Designing a nanobody against a DjlA N-terminal domain-containing protein

The target was a co-chaperone DjlA N-terminal domain-containing protein from Sandaracinus amylolyticus, possibly just one domain of the full protein.

Target sequence: MLDDRLTADERRALLFLMTSVALADGKLSDSEVRFVQRLALPVGIEVGELLAMVDEAHEGELCARLARPVAARIAVLELLRLAHVDDVYTHVEEAAIHELATRLGVDLARVEKLESWVRREWQLLSEGRRLVDEG

The site spanned helices and loops. It offered nonpolar side chains at Leu23, Leu28, Val33, Val47 and Leu51, small residues at Gly48 and Ala52, and charges that included Lys27, Arg34, Glu46, Asp55 and Glu56. The binder was a nanobody of 113 residues, numbered here sequentially along the chain rather than by an antibody scheme.

Starting nanobody: DVQLVESGGGLVQPGGSLRLSCAASESIASIKVMAWYRQGPGEQRELVAVITDKGRAYYADSVKGRFTISRDNAKNMVYLLMSNLRPEDTAVYYCNRFNKEPWGQGTQVTVSS

All structures and effects below were computed from predicted models of the complex, and none was measured. Each variant was built on, and compared with, the best design up to that point, called the parent sequence.

Variant 1. Asp53Asn/Tyr58Leu changed the binder's CDR2, where Asp53 had grazed target Ala52 and Tyr58 had rested against target Leu23. The variant showed poorer predicted binding and was dropped. It could not be placed reliably on the target. Leucine may have covered Leu23 less well than a flat ring did, but the loss of charge at position 53 could also have been responsible.

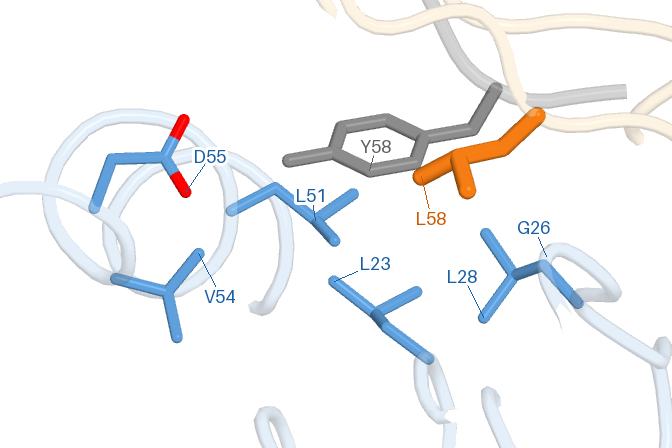
Tyr58Leu is shown near target Leu23, Leu28 and Leu51, with the old side chain gray, the new one orange and target residues blue. Throughout, dashed lines are the polar contacts of just the one model drawn; the text follows the consensus of the predictions, so the two can differ.

Variant 2. Phe98Tyr added a hydroxyl to a CDR3 ring that had lain against target Val47 and Leu51. For this swap, predicted binding to the target was lower, and the parent sequence stayed. No dependable arrangement of the complex emerged. A hydroxyl is costly to bury without a hydrogen-bond partner, so it probably suited this greasy patch poorly.

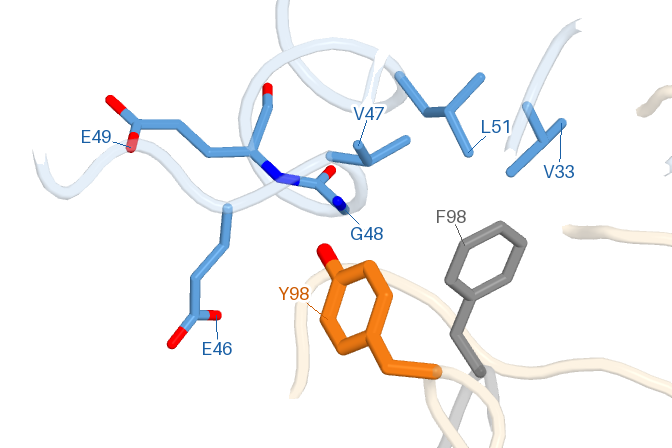
Phe98Tyr is overlaid on the parent's pose, near target Val33, Val47 and Leu51.

Variant 3. Lys54Val/Phe98Ser replaced a CDR2 lysine that had formed a salt bridge with target Glu56, along with the ring on target Val47 and Leu51. The variant was predicted to bind less avidly than the parent sequence and was set aside. Its position on the target was uncertain. Valine could not pair with an acid, and serine offered little nonpolar surface, so either swap might have explained the loss.

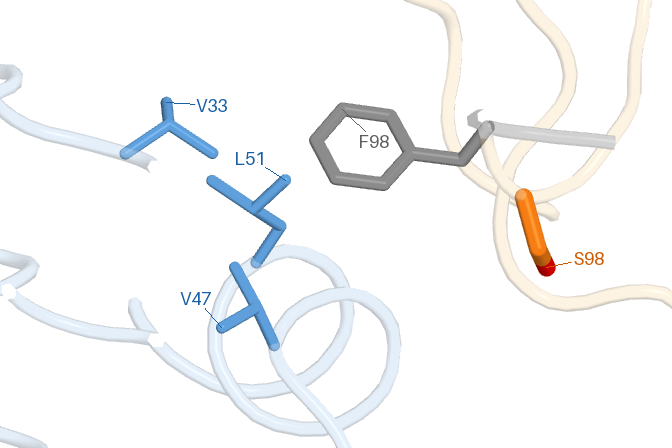
Phe98Ser is overlaid on the parent's pose, beside target Val33, Val47 and Leu51.

Variant 4. Thr52Tyr enlarged a CDR2 residue that had touched target Ala52. Had it been adopted, the target would have been held more weakly, according to the prediction. The model gave no trustworthy placement. An aromatic ring may have been too large for a spot so close to the target helix.

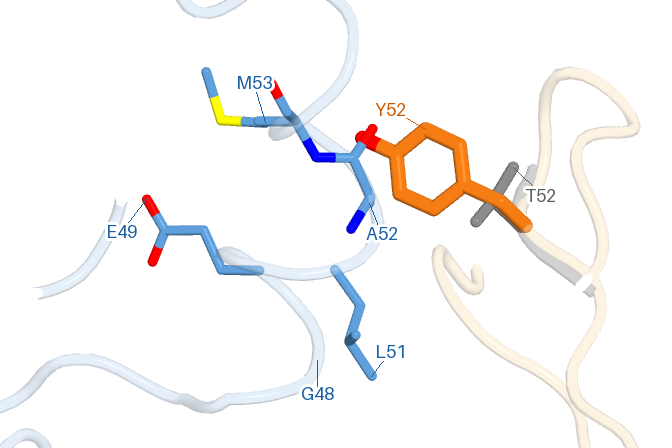
Thr52Tyr is overlaid on the parent's pose, near target Gly48, Leu51 and Ala52.

Variant 5. Thr52Val kept the shape of that same residue against target Ala52 but exchanged its hydroxyl for a methyl. Predicted binding after the swap was worse than that of the parent sequence, so threonine stayed. The docking was again unreliable. Since valine is about the same size, bulk could not be the whole explanation at this position. The hydroxyl may have helped to shape CDR2, although the contacts did not show this.

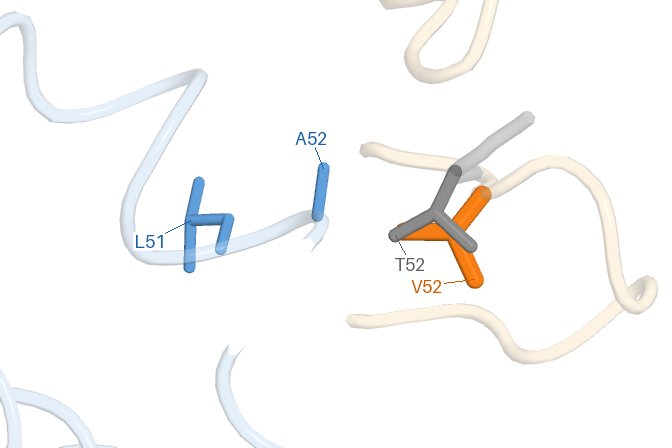
Thr52Val is shown beside target Leu51 and Ala52.

Variant 6. Thr52Glu/Tyr58Phe put an acid where the binder had met target Ala52 and removed the hydroxyl from the ring on target Leu23. Here the swaps lowered predicted binding and were discarded. No well-defined complex was obtained. Glutamate was the likelier cause, given the earlier results at position 52, but the pair could not be separated.

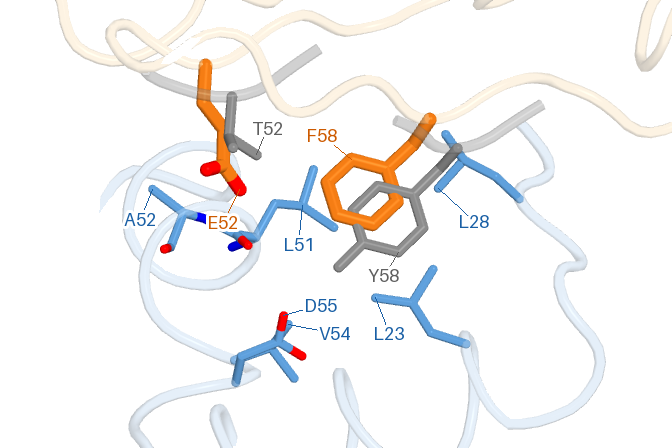
Tyr58Phe and Thr52Glu are shown near target Leu23, Leu28, Leu51 and Ala52.

Variant 7. Lys32Met/Thr52Val/Tyr58Asp altered CDR1 Lys32 and CDR2 Thr52, both of which had touched target Ala52, as well as the ring on target Leu23. The variant showed poorer computed binding and was not kept. Its placement was doubtful. Thr52Val had already been unfavorable alone, and aspartate was a poor chemical match for a leucine, so little could be learned about methionine.

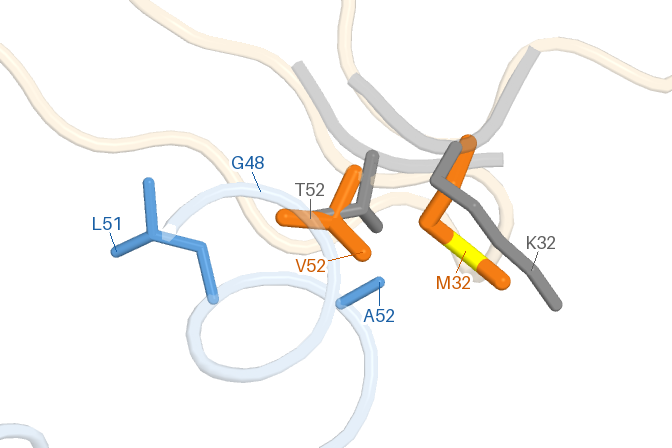
Lys32Met and Thr52Val are overlaid on the parent's pose, near target Gly48, Leu51 and Ala52.

Variant 8. Asn99Asp introduced a negative charge at a CDR3 position that had made no persistent contact with the target. For this swap, predicted binding was higher, and the variant became the parent sequence. The aspartate made no lasting contact either, so the contacts did not explain the gain. An effect on loop shape or a longer-range attraction was possible.

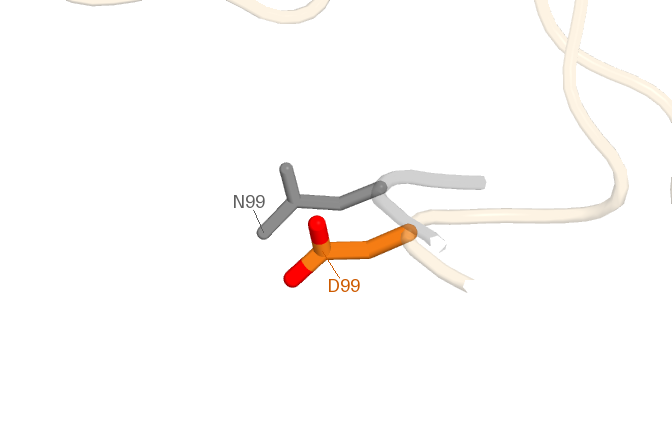
Asn99Asp is shown with no target residue close enough to be drawn.

Variant 9. Lys32Tyr replaced the CDR1 lysine lying against target Ala52 with an aromatic residue. The variant was expected to bind less avidly than the parent sequence, which was retained. Tyrosine touched Ala52 just as lysine had. In this setting, the ring apparently found no new partner to make up for the lost charge or flexibility.

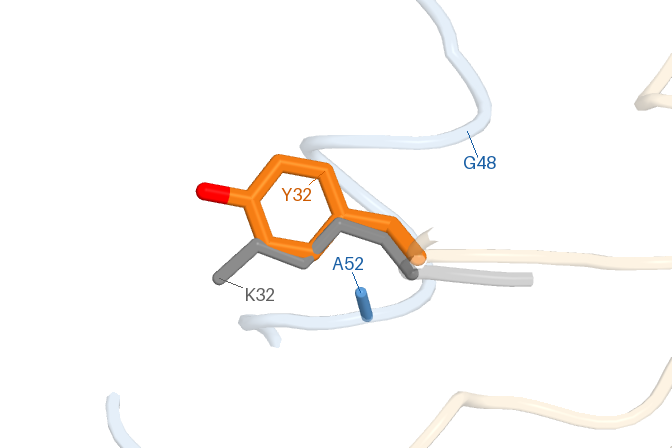
Lys32Tyr is shown near target Gly48 and Ala52.

Variant 10. Lys32Tyr/Val33Ala/Tyr58Phe combined swaps in CDR1 and CDR2. In the parent sequence, Lys32 had touched target Ala52, Val33 target Gly48, and Tyr58 target Leu23 and Leu28. With these swaps, the target was predicted to be held more tightly, and all were carried forward. Tyr32 now spread across target Gly48, Glu49 and Ala52, while Ala33 and Phe58 kept their predecessors' partners. In the framework, Arg45 gained a hydrogen bond involving backbone with target Arg34, and Leu47 reached target Asp30 and Val33. Because Lys32Tyr alone had been unfavorable, its effect seemed to depend on its companions. Perhaps the smaller Ala33 let the ring settle onto the helix, but no single swap could be credited.

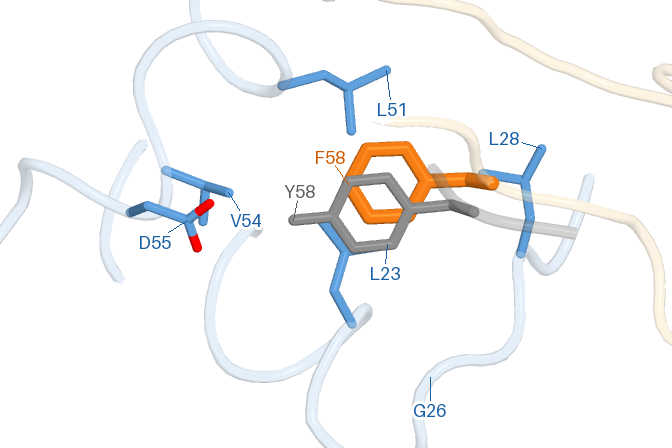
Tyr58Phe is shown near target Leu23, Leu28 and Leu51.

Variant 11. Tyr32Trp/Arg97Tyr/Asp99Val changed CDR1 and CDR3. Tyr32 had covered target Gly48, Glu49 and Ala52, Arg97 had formed a salt bridge with target Glu46, and Asp99 had lightly brushed target Arg34 and Gln37. Predicted binding after the swaps was far worse than that of the parent sequence, and they were rejected. The nanobody could not be positioned with confidence. Losing the previously favorable Asp99 may have contributed, as may the bulky new rings.

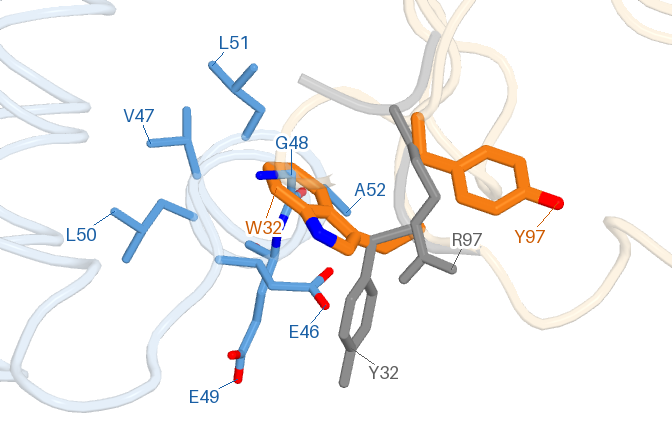
Tyr32Trp and Arg97Tyr are overlaid on the parent's pose, near target Glu46, Gly48, Glu49 and Ala52.

Variant 12. Val50Ile added one carbon to a CDR2 residue that had rested on target Leu28. Here the swap sharply lowered predicted binding, and valine was kept. Isoleucine touched both target Leu28 and Leu51, but elsewhere the salt bridge from binder Arg97 to target Glu46 disappeared. The extra bulk may have shifted a snug interface, a reminder that more nonpolar contact need not mean a better fit.

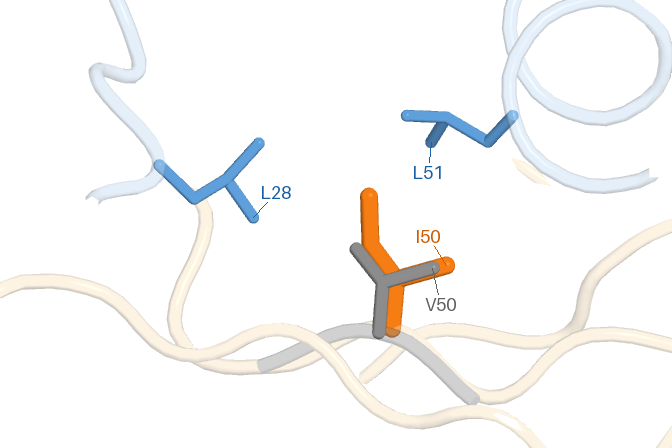
Val50Ile is shown beside target Leu28 and Leu51.

Variant 13. Tyr32Arg/Lys54Leu/Phe98Tyr altered every CDR. Tyr32 had lain on target Gly48, Glu49 and Ala52, and Lys54 now only skimmed target Ala52, Met53 and Glu56. Phe98 had nestled among target Val33, Val47, Gly48 and Leu51, with a hydrogen bond involving backbone to Gln37. The variant showed much poorer predicted binding and was dropped. No credible docking was found. Phe98Tyr had been unfavorable alone, and losing the ring at position 32 may have added to the cost.

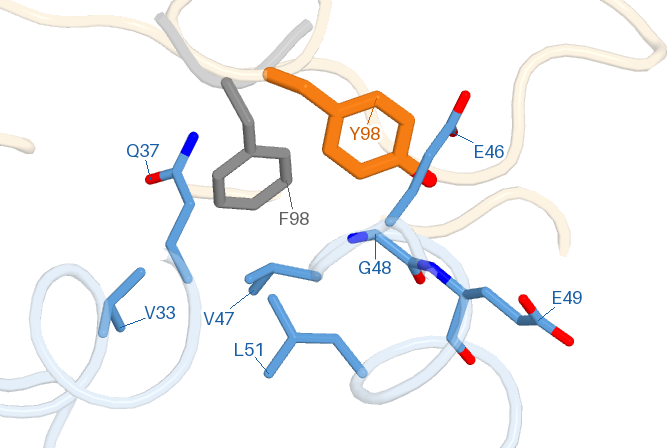
Phe98Tyr is overlaid on the parent's pose, near target Val33, Gln37, Val47 and Leu51.

Variant 14. Arg56Ser/Tyr59Leu changed CDR2. Arg56 had leaned on target Asp55 and formed a salt bridge with it, while the backbone of Tyr59 had hydrogen-bonded to that of target Leu28. For this pair, predicted binding was far lower, so the parent sequence stood. The geometry of the complex was unresolved. Serine could not supply the salt bridge. Leucine could in principle have kept the backbone bond, though it may have supported the strand differently.

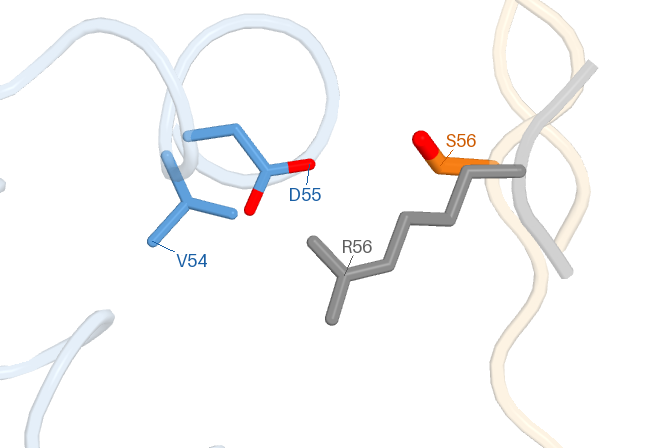
Arg56Ser is overlaid on the parent's pose, beside target Val54 and Asp55.

Variant 15. Thr52Asp placed a short acid where threonine had by now touched both target Leu51 and Ala52. The variant was predicted to bind far less avidly than the parent sequence and was discarded. It had no reliable placement. Burying a charge against nonpolar residues was probably costly. Together with the earlier swaps, this suggested that the position needed threonine's particular mix of small size and uncharged polarity.

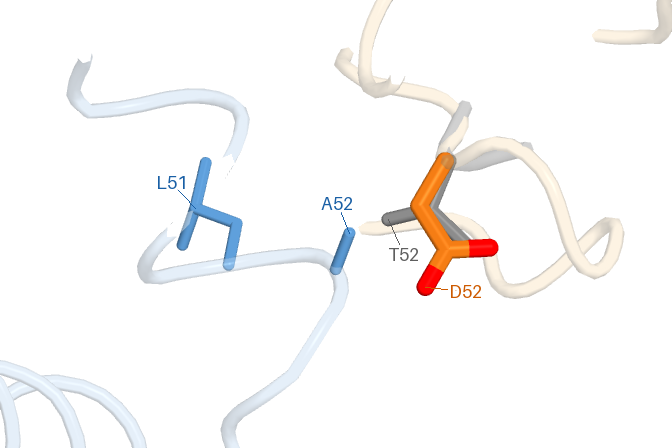
Thr52Asp is overlaid on the parent's pose, beside target Leu51 and Ala52.

Variant 16. Arg56Lys/Arg97Asn replaced the CDR2 arginine paired with target Asp55 and the CDR3 arginine paired with target Glu46. With these swaps, the target was predicted to be held much more tightly, and both were adopted. Lys56 kept the salt bridge to Asp55, whereas Asn97 made no sustained contact. Binder Asp99 gained a salt bridge with target Arg34, and Thr52 lost contact with target Leu51. Removing Arg97 may have freed CDR3 to bring Asp99 toward Arg34, while binder Lys100 paired with Glu46. Neither swap was tested alone, so the credit remained shared.

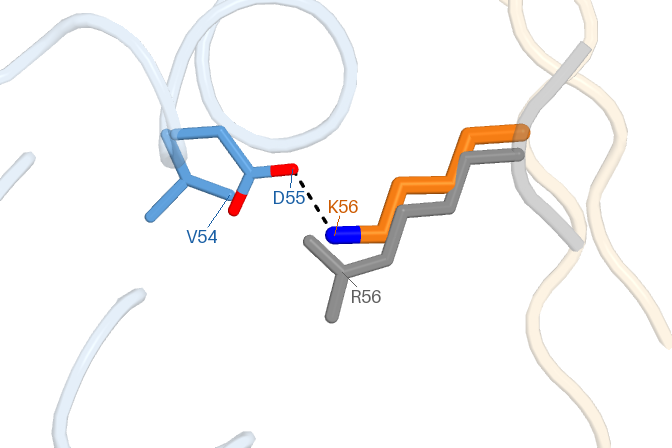
Arg56Lys is shown beside target Val54 and Asp55.

Variant 16 was the best design overall, carrying Lys32Tyr/Val33Ala/Arg56Lys/Tyr58Phe/Arg97Asn/Asn99Asp. It was predicted to bind far better than the starting nanobody, and its interface was modelled with confidence.

Final nanobody: DVQLVESGGGLVQPGGSLRLSCAASESIASIYAMAWYRQGPGEQRELVAVITDKGKAFYADSVKGRFTISRDNAKNMVYLLMSNLRPEDTAVYYCNNFDKEPWGQGTQVTVSS

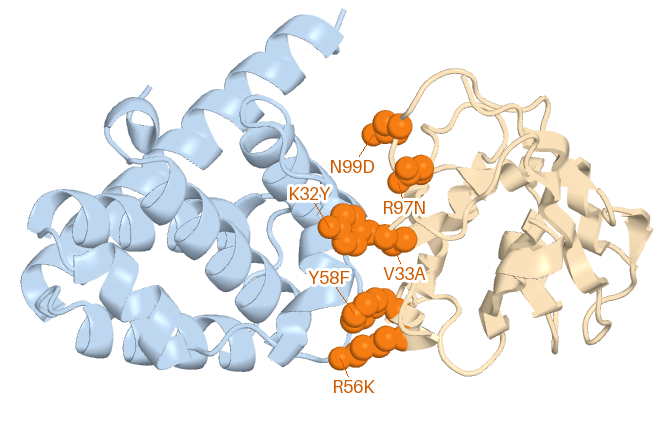
The whole final complex is shown with the target pale blue, the binder pale orange and the side chains that differ from the start as orange spheres.

The predictions favored a closely fitted nonpolar center. Binder Phe98 sat among target Val33, Val47, Gly48 and Leu51, while binder Leu47, Val50 and Phe58 converged on target Leu28, with Phe58 also covering Leu23. The flat stretch around target Gly48 and Ala52 suited a small Thr52 and a ring at binder position 32, the latter only when Ala33 and Phe58 accompanied it.

Around that center, the models favored complementary charges: binder Lys56 with target Asp55, Asp99 with Arg34, Lys100 with Glu46, and Asp61 with Lys27. Hydrogen bonds involving backbone also linked binder Tyr59 to target Leu28, Lys64 to Gly26, Leu47 to Asp30, Arg45 to Arg34, and Phe98 to Gln37, so the framework carried part of the interface.

The predictions argued against a hydroxyl on the ring at binder position 98, extra bulk at position 50, and every tested replacement of Thr52. They did not require every salt bridge, since the best design gave up the one made by Arg97.